Designing a minibinder for a Tolumonas SDR family oxidoreductase

The target is an SDR family NAD(P)-dependent oxidoreductase from Tolumonas.

Target sequence: MKLAIISGGSKGLGHAIAEKLIVDGYQVVEFSRSAPHAYSIKLDFSAPDLMLPALSANLETLAAKQWDEIVVVSNAASLSPIGPTSKKNSMAVLANININFTSAILFMSEVIKHFQSHPCRKVVASISSGAALKAYSGWSLYCSAKAGLESYVRTVAVEQETETSPFVILNVDPGVMDTDMQSLIRSSHKDDFPAVDYFIHRKESGELRTPDQVAIGVVKILHSDAKSGTRIAVFS

Starting binder: GNKPRIFSKKEKELLDEIYDLLYEQFEDPEDKKHLKQVFKDLKNKPVSVDYAVLVIMLLMSMVPVPDELEDAFNRFMKEAYKND

In silico complex, binder last:
Amino acid sequence: MKLAIISGGSKGLGHAIAEKLIVDGYQVVEFSRSAPHAYSIKLDFSAPDLMLPALSANLETLAAKQWDEIVVVSNAASLSPIGPTSKKNSMAVLANININFTSAILFMSEVIKHFQSHPCRKVVASISSGAALKAYSGWSLYCSAKAGLESYVRTVAVEQETETSPFVILNVDPGVMDTDMQSLIRSSHKDDFPAVDYFIHRKESGELRTPDQVAIGVVKILHSDAKSGTRIAVFS
Amino acid sequence: GNKPRIFSKKEKELLDEIYDLLYEQFEDPEDKKHLKQVFKDLKNKPVSVDYAVLVIMLLMSMVPVPDELEDAFNRFMKEAYKND
């Protein structure tokens, strides 16, 4: 049996990846705040102190089984709050850092700890963004978190070189205008701004980058012989 | 910035500046048509500052961004978040 562990698999890209992996014969577990699917487990990534014990308990149960392959997708993220740093609410800043950086690292670290000794093929994909490489005005939190996570992945890849049963760990750029941004636009002012939908559709259609198409690319990378620690764009 | 509101006169003037600069960057007449409607809606309908900022960032991601456009966007953000 093959295992897939996904953070942020409730909707959008994470959900599309989860559904693809189910079709490919994986036992899928996804962690998200809303946890809407039969394979979902409720976790609040904004509260790492509460999230961590629940995450560890679930991973301990899964790690007690033998697996032929383990794939992991760290996809949970939040763009909010956006805007100039001087105007951001400090508690919202803290919550964003918790979701995007602290809990993302804890998620990947806990998976590695619980499954390190498993002798099967093991792959972690950290879902990154162009924001890791470029300064976008108003996105200081998102940009810094994605850049920091890319450094974490590169460093863990070096560490894994000396393990008996190493993980491959990758930075995966989905290649769309950030899926968290599109999700936030779509969830706000629904149906009030149809001309905005024209531009979203034009960008997705013109680039052939729907969530389903991106998910196909991510799953292809998960199955590939990619060199650990590298940054891979879905649409290169 | 999550509370929907109508933008002030000063904020609308900054949106007009952003619109004019974006209009010059888009070449497709259909894109220009929809761009006009987006900015008409942003000025005339209740909208949160966060939403307006994200929409402008979406549009800017689709075209070359000269320094004038980036400056106008930063001035809009400063004004809009000040009033939020």
């Amino acid at each position: 049996m093959k295992l897939a562990i996904i953070s942020g698999g409730s909707k959008g890209l994470g959900h599309a990846i989860a559904e693809k992996l189910i079709v490919d014969g994986y036992q899928v577990v996804e962690f998200s705040r809303s946890a809407p699917h039969a394979y979902s487990i409720k976790l609040d990534f904004s509260a790492p102190d509460l999230m961590l014990p629940a995450l560890s308990a679930n991973l301990e149960t899964l790690a007690a089984k033998q697996w032929d392959e383990i794939v992991v997708v760290s996809n949970a993220a939040s763009l909010s709050p956006i805007g100039p740093t001087s105007k951001k609410n400090s508690m919202a800043v803290l919550a964003n850092i918790n979701i995007n950086f602290t809990s993302a690292i804890l998620f990947m670290s806990e998976v590695i700890k619980h499954f390190q000794s498993h002798p099967c093929r093991k792959v972690v994909a950290s879902i990154s963004s162009g924001a890791a490489l470029k300064a976008y005005s108003g996105w200081s939190l998102y940009c810094s978190a994605k850049a920091g996570l890319e450094s974490y992945v590169r460093t863990v890849a070096v560490e894994q070189e000396t393990e008996t049963s190493p993980f491959v760990i990758l930075n995966v750029d989905p290649g769309v205008m950030d899926t968290d941004m599109q999700s936030l636009i779509r969830s706000s002012h629904k149906d009030d701004f149809p001309a905005v939908d024209y531009f979203i559709h034009r960008k997705e259609s013109g680039e052939l980058r729907t969530p389903d198409q991106v998910a196909i690319g991510v799953v292809k990378i998960l199955h590939s012989d990619a060199k650990s620690g590298t940054r891979i764009a879905v649409f290169s | 910035g999550n509370k929907p509101r109508i933008f002030s006169k000063k904020e609308k003037e900054l949106l007009d500046e952003i619109y004019d600069l974006l209009y010059e960057q888009f070449e497709d007449p259909e894109d220009k048509k929809h761009l006009k409607q987006v900015f008409k809606d942003l000025k005339n309908k209740p909208v949160s500052v966060d939403y307006a900022v994200l929409v402008i960032m979406l549009l800017m991601s689709m075209v070359p961004v000269p320094d004038e456009l980036e400056d106008a966007f930063n001035r809009f953000m400063k004004e809009a978040y000040k009033n939020d």

Every structure and outcome here is a computed prediction, and none has been tested by experiment.

1. Suppose we could order the E30K+Y51W variant: would it bind better or worse than the template, our best design so far and for now the starting binder? Neither; predicted binding is about the same. On the binder's helix 3, Y51 lies against the target's I185, S188, H189 and F193. Tryptophan trades S188 for V196 and hydrogen-bonds to the I185 backbone, but binder L42 loses F193, so the changes may cancel. Position 30 meets target Y198 with either charge. Neither mutation is kept.

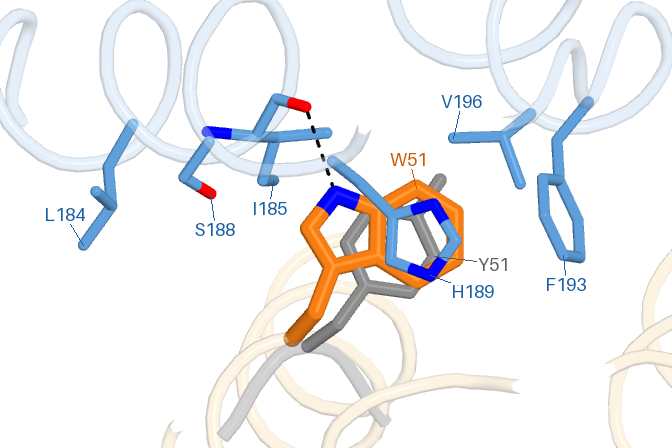
Y51W, with the old side chain in gray, the new one in orange, and target residues including I185, H189, F193 and V196 in blue. The close-ups each come from a single predicted structure, whose polar contacts are dashed; some don't hold up in repeat predictions, and the text doesn't count them.

2. Is binding worse or better with L35D+L42F+L54F? Far worse, by prediction, and the variant cannot be placed reliably on the target. In the template, L54 nestles among the target's I82, M181, L184 and I185, L42 meets F193, and L35 grazes F199. Phenylalanine may crowd the first two sites, and aspartate puts a charge where a greasy side chain was, but we cannot tell which matters most.

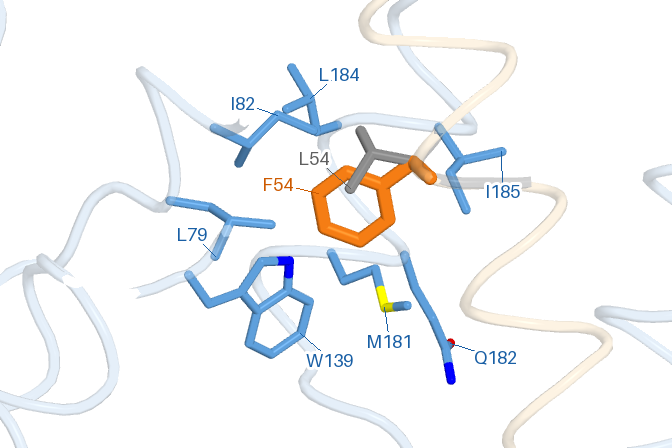
L54F near target I82, M181, L184 and I185, with the variant laid onto the earlier design's pose.

3. Does the L35E+D50T+L58E variant gain or lose affinity? It is predicted to lose a great deal, again with no trustworthy binding position. The template's L58 rests on target M177 and I185, and its D50 on I82. Burying a carboxylate among hydrophobic residues is costly, so the two glutamates are plausible culprits, though D50T may contribute.

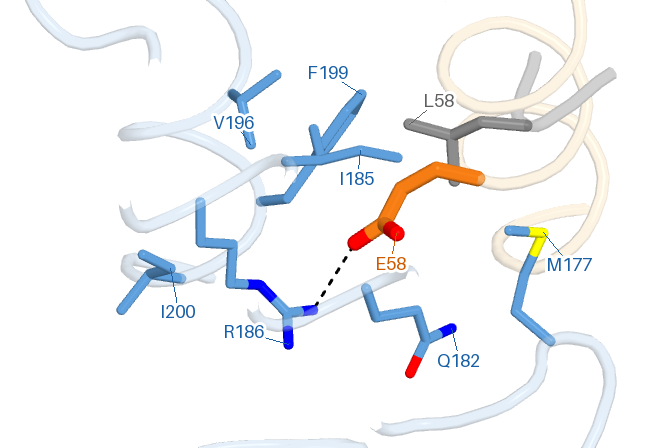
L58E beside target M177, I185, V196 and F199.

4. Would V47I+Y51I strengthen the binder's grip? No, the modelled grip stays roughly where it was. Loop residue 47 touches target F193 as before. I51 reaches only L184 and S188, giving up the tyrosine's contacts with I185, H189 and F193, and binder P4 and L42 lose their contacts too. Position 51 seems to tolerate different large hydrophobic side chains. The template stands.

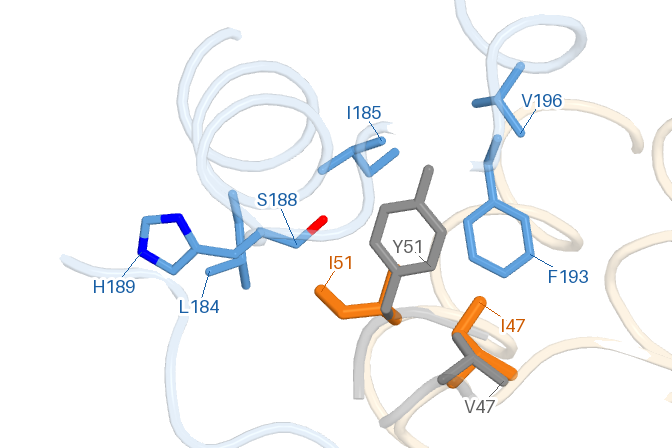
Y51I and V47I with target L184, I185, S188, H189 and F193.

5. If we ordered D41G+P46E+E70Q, should we expect better or worse binding than the template's? Better; predicted binding improves. Yet the contacts do not explain it. On helix 2, G41 only brushes the target F193 that D41 leaned on, and Q37 leaves A195. E46 remains marginal near H189, and Q70 just reaches S137. Removing an acid near the target's D192 might help, but no mutation is isolated. All three enter the template.

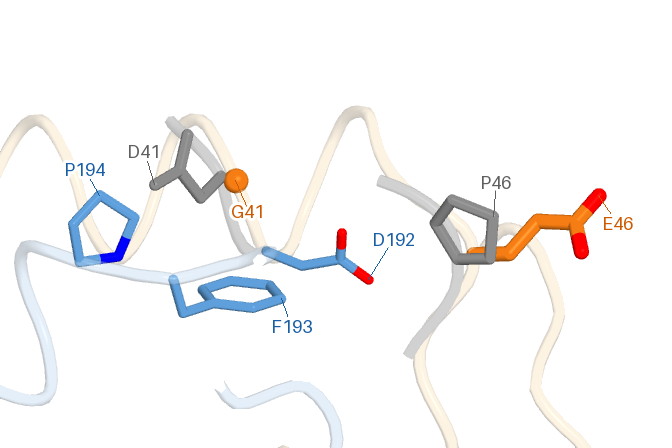
D41G and P46E near target D192, F193 and P194.

6. Does M62K make binding worse or better? Neither; the prediction is essentially unchanged. At the end of helix 3, M62 lies along the target's F199, R202 and K203. Lysine replaces that packing with a hydrogen bond to the F199 backbone. Binder L58 gains F199, while S61 loses its bond to K203. It looks like an even trade, and M62 stays.

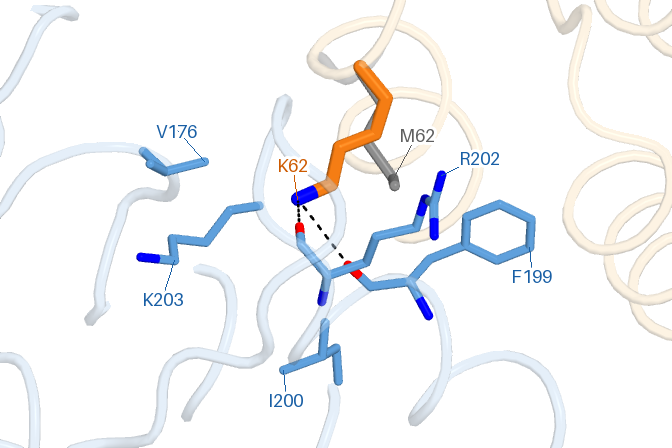
M62K beside target F199, R202 and K203.

7. Is affinity gained or lost with S48D+V53A? The model has it losing affinity. Loop residue 48, which hardly reached target H189, now makes a backbone hydrogen bond to it. But alanine at 53 nearly lets go of target I82, which valine covered. That lost hydrophobic cover may outweigh the bond, although the new charge could also be at fault.

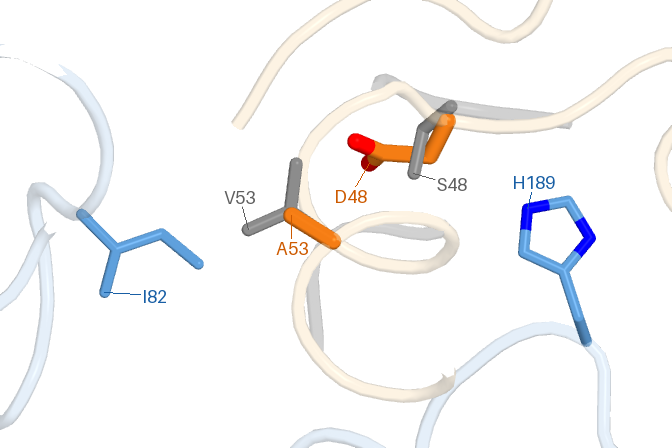
S48D and V53A with target H189 and I82.

8. Would E30K+H34E+Y51W tighten the grip? No, binding is predicted to stay about level. K30 still touches target Y198, and E34 keeps the histidine's partners on the target helix, A195, Y198 and F199. W51 hydrogen-bonds to the backbone at both I185 and S188 and reaches V196. As in step 1, the larger ring adds bonds without an evident benefit, and we keep the template.

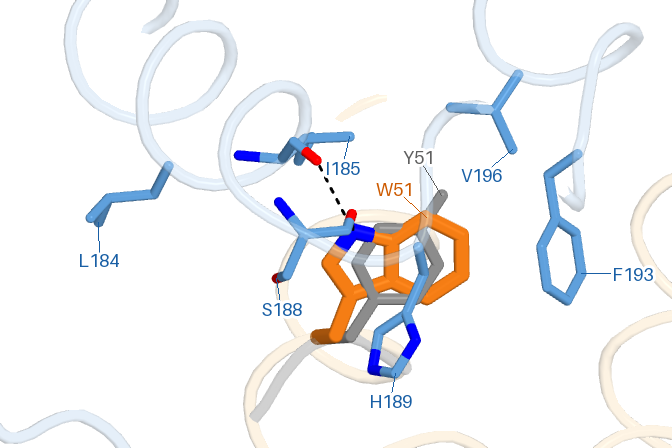
Y51W among target I185, S188, H189, F193 and V196.

9. Is P4N+G41W worth ordering: does it bind better or worse than the template? Neither; the two are predicted to bind much alike. Tryptophan reaches target H189 and F193 from a position where glycine offered little. However, binder L42 and K45 lose F193, K45 loses its bond to the target's D192 backbone, and N4 draws away from H189. The ring seems merely to replace its neighbors' contacts, and the pair is dropped.

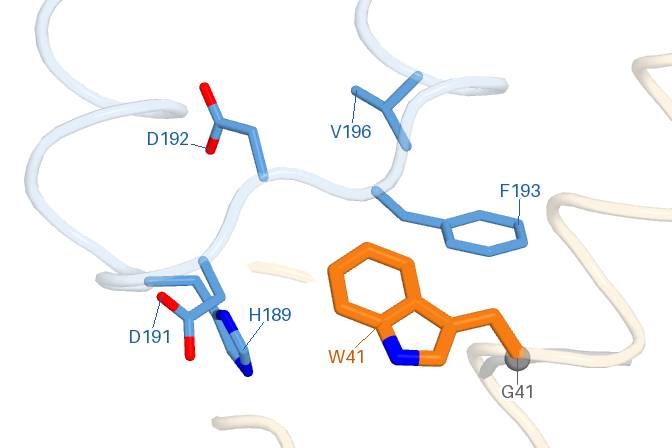
G41W near target H189, D192 and F193.

10. Worse or better with D31P+M57L? Predicted binding is worse. Near the start of helix 2, D31 hydrogen-bonds to target Y198 and forms a salt bridge with R202. Proline still touches both but can make neither bond. L57 meets target W139, as methionine did. The lost polar bonds are a tempting explanation, but this pair cannot separate the two mutations.

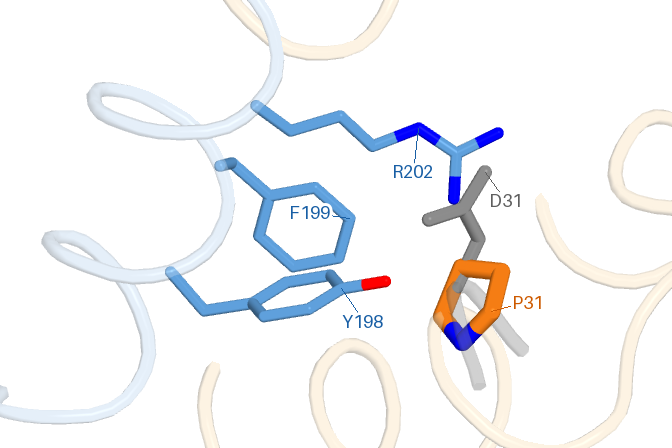
D31P with target Y198, F199 and R202.

11. Does M57L alone gain or lose affinity? It loses predicted affinity. On helix 3, leucine keeps the contact with target W139 and even adds M181, so the contacts give no clear reason. Perhaps its branched shape fits less well than the long, flexible methionine. It also means we cannot pin step 10 on the proline.

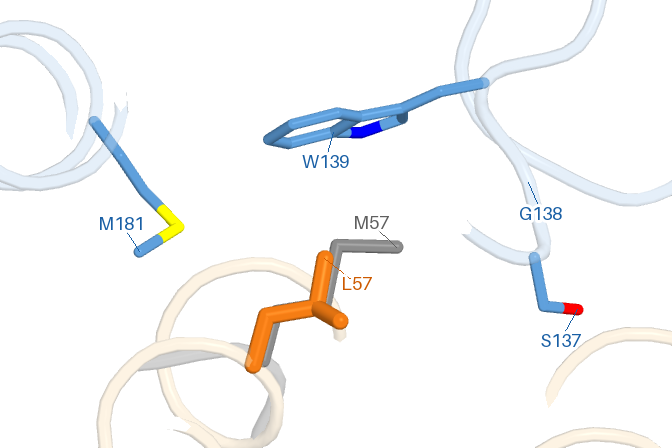
M57L beside target S137, G138, W139 and M181.

12. Would E46A+V53S+F73I give a firmer hold? No, the computed hold weakens. S53 exchanges valine's contact with target I82 for a hydrogen bond to W139. Binder L54 gains W139, and M57 and M60 gain Y136, while Y81 loses K87. Position 46 stays marginal, and 73 has no lasting target contact. As in step 7, shrinking V53 accompanies a loss, which suggests, without proving, that its hydrophobic bulk is useful.

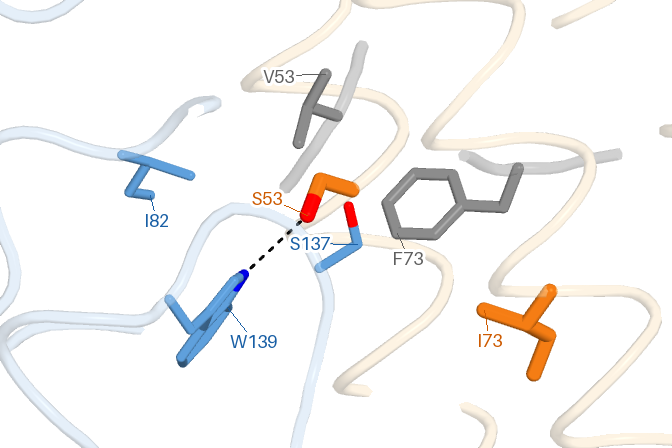
V53S and F73I with target I82, S137 and W139.

13. With L42Y+L54K+L58F on order, would we expect better or worse binding? Much worse; predicted binding drops, and no dependable complex emerges. The template's L54 sits against target I82, L184 and I185, its L58 against M181 and I185, and its L42 against F193. Lysine would bring a charge into that greasy patch, and the two rings may not fit. Any of the three could be responsible.

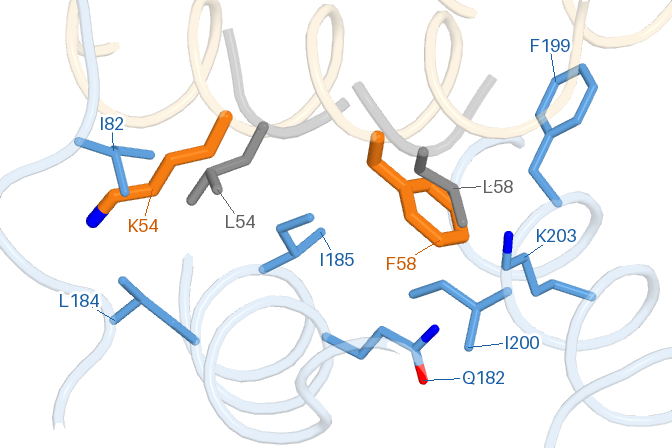
L58F and L54K among target I82, L184, I185 and F199.

14. Is binding worse or better with E30D+M57Q? Far better, the model predicts. Q57 stays against target W139 and adds hydrogen bonds to it and to the S137 backbone. Binder L54 gains L79 and W139, and Y81 bonds to the I82 backbone, although K45 loses F193, V53 loses I82 and L58 loses I185. The shorter D30 scarcely reaches Y198. Glutamine can satisfy polar groups that methionine and leucine leave unpaired, making it the likelier cause, but it is not tested alone. Both mutations join the template.

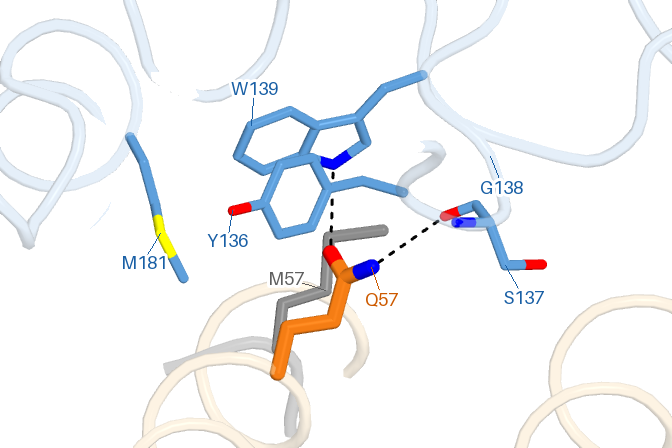
M57Q with target Y136, S137, G138 and W139.

15. Does S48H gain or lose affinity? It gains affinity in the prediction. In the current template, S48 already makes a backbone hydrogen bond to target H189. Histidine keeps it and adds a second through its side chain, which probably steadies this loop against the target. Binder K45 regains F193, while P4 leaves H189 and Y81 loses its bond to I82. S48H is carried forward.

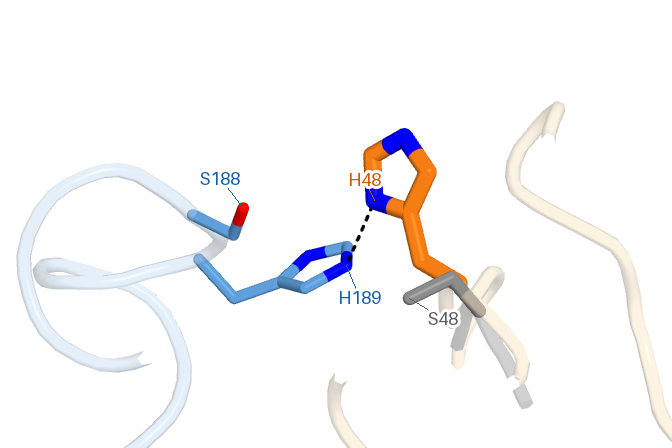
S48H beside target S188 and H189.

16. Would L42Q+Y81W strengthen the grip? No, the predicted grip is much weaker. On helix 4, Y81 lies across target I82, G83, P84 and K87. Tryptophan exchanges I82 for G138 and meets K87 through a backbone hydrogen bond. The polar Q42 still touches F193, but binder H34 loses A195, V38 loses V196 and K45 loses F193. Despite a few new contacts nearby, helix 2 seems less well seated, and either mutation could be the cause.

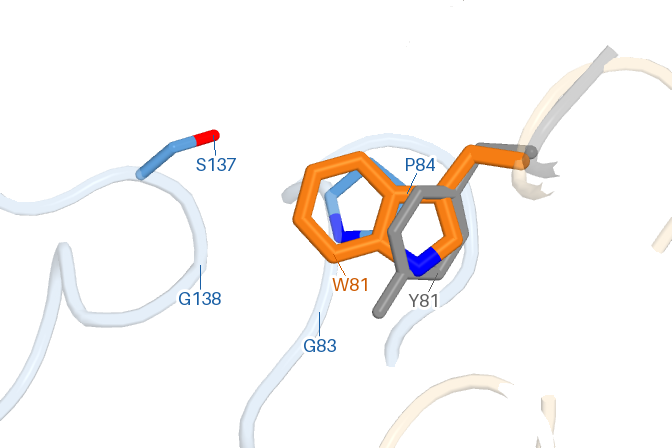
Y81W near target G83, P84, S137 and G138, with the old binder laid onto the new pose.

17. And if we ordered D50M, would it bind better or worse than the template? Worse; predicted binding falls sharply. Early in helix 3, methionine touches target I82 just as aspartate did, and might seem the better partner for it. But binder H48 loses its backbone bond to H189, L54 loses L79, and L58 shifts from F199 to I185 while L35 picks up F199. The short acid may help set the helix and the preceding loop in place.

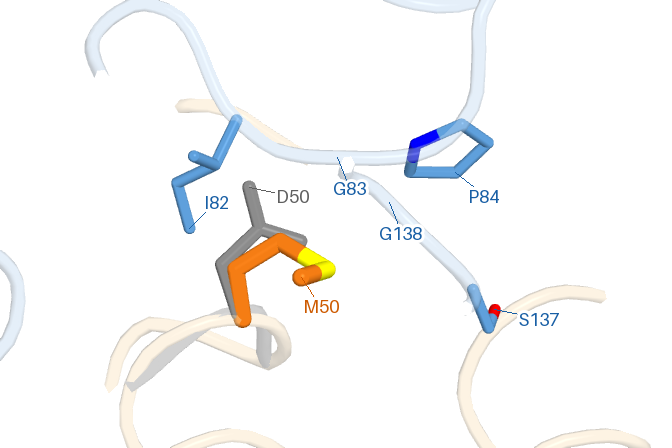
D50M near target I82, G83 and P84, with the old binder laid onto the new pose.

18. Do D28E+V55M+L58F leave binding worse or better? Far worse by prediction, with no credible placement on the target. In the template, V55 meets target V196, L58 fits against M177, F199 and K203, and loop residue D28 only skims R202. Enlarging two side chains on the contact face of helix 3 may prevent it from seating. L58F also features in step 13, but never alone.

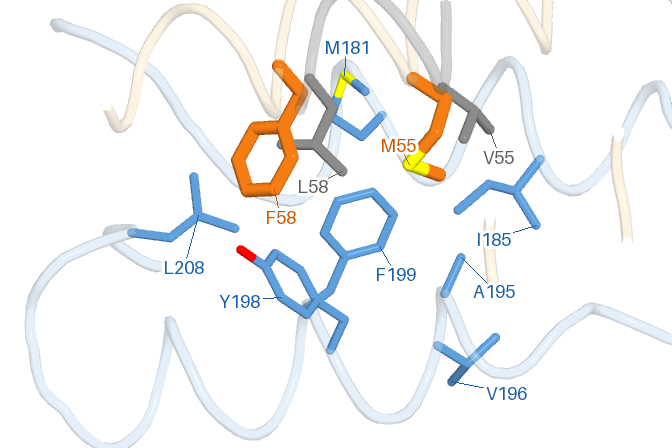
L58F and V55M among target M181, I185, V196 and F199.

The best design is the template from step 15, carrying E30D+D41G+P46E+S48H+M57Q+E70Q. It is predicted to bind far better than the starting binder, and its interface is modelled with confidence.

Final binder: GNKPRIFSKKEKELLDEIYDLLYEQFEDPDDKKHLKQVFKGLKNKEVHVDYAVLVIQLLMSMVPVPDELQDAFNRFMKEAYKND

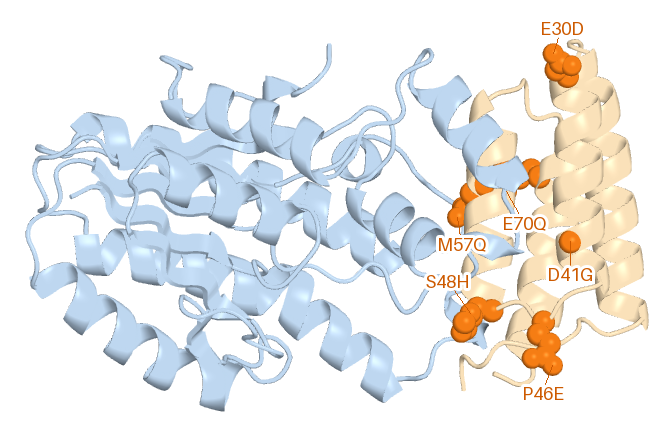
The whole final complex, with the target in pale blue, the binder in pale orange, and side chains that differ from the start as orange spheres.

What does this target want from a binder? The predictions favor a hydrophobic center of moderately sized side chains. Binder L54 covers the target's I82, M181, L184 and I185, and V53 adds to the cover on I82. V38, V55, L58 and L59 lie along V196 and F199, while L42, V47 and Y51 surround F193. Variants that put charges or bulkier groups at 54, 55 or 58 all fare very badly, though always with other mutations present.

Around that center, the predictions favor well-placed polar groups: glutamine at 57 for the target's S137 and W139, histidine at 48 for H189, and aspartate kept at 50. D31, bonded to Y198 and R202, and Y81, lying across the loop around P84, also look worth keeping, on less direct evidence. Positions 30, 34, 51 and 62 appear more forgiving. The changes to avoid are leucine at 57, methionine at 50 and, more tentatively, a smaller residue at 53. An added contact or hydrogen bond is not enough by itself, especially when neighboring residues lose theirs.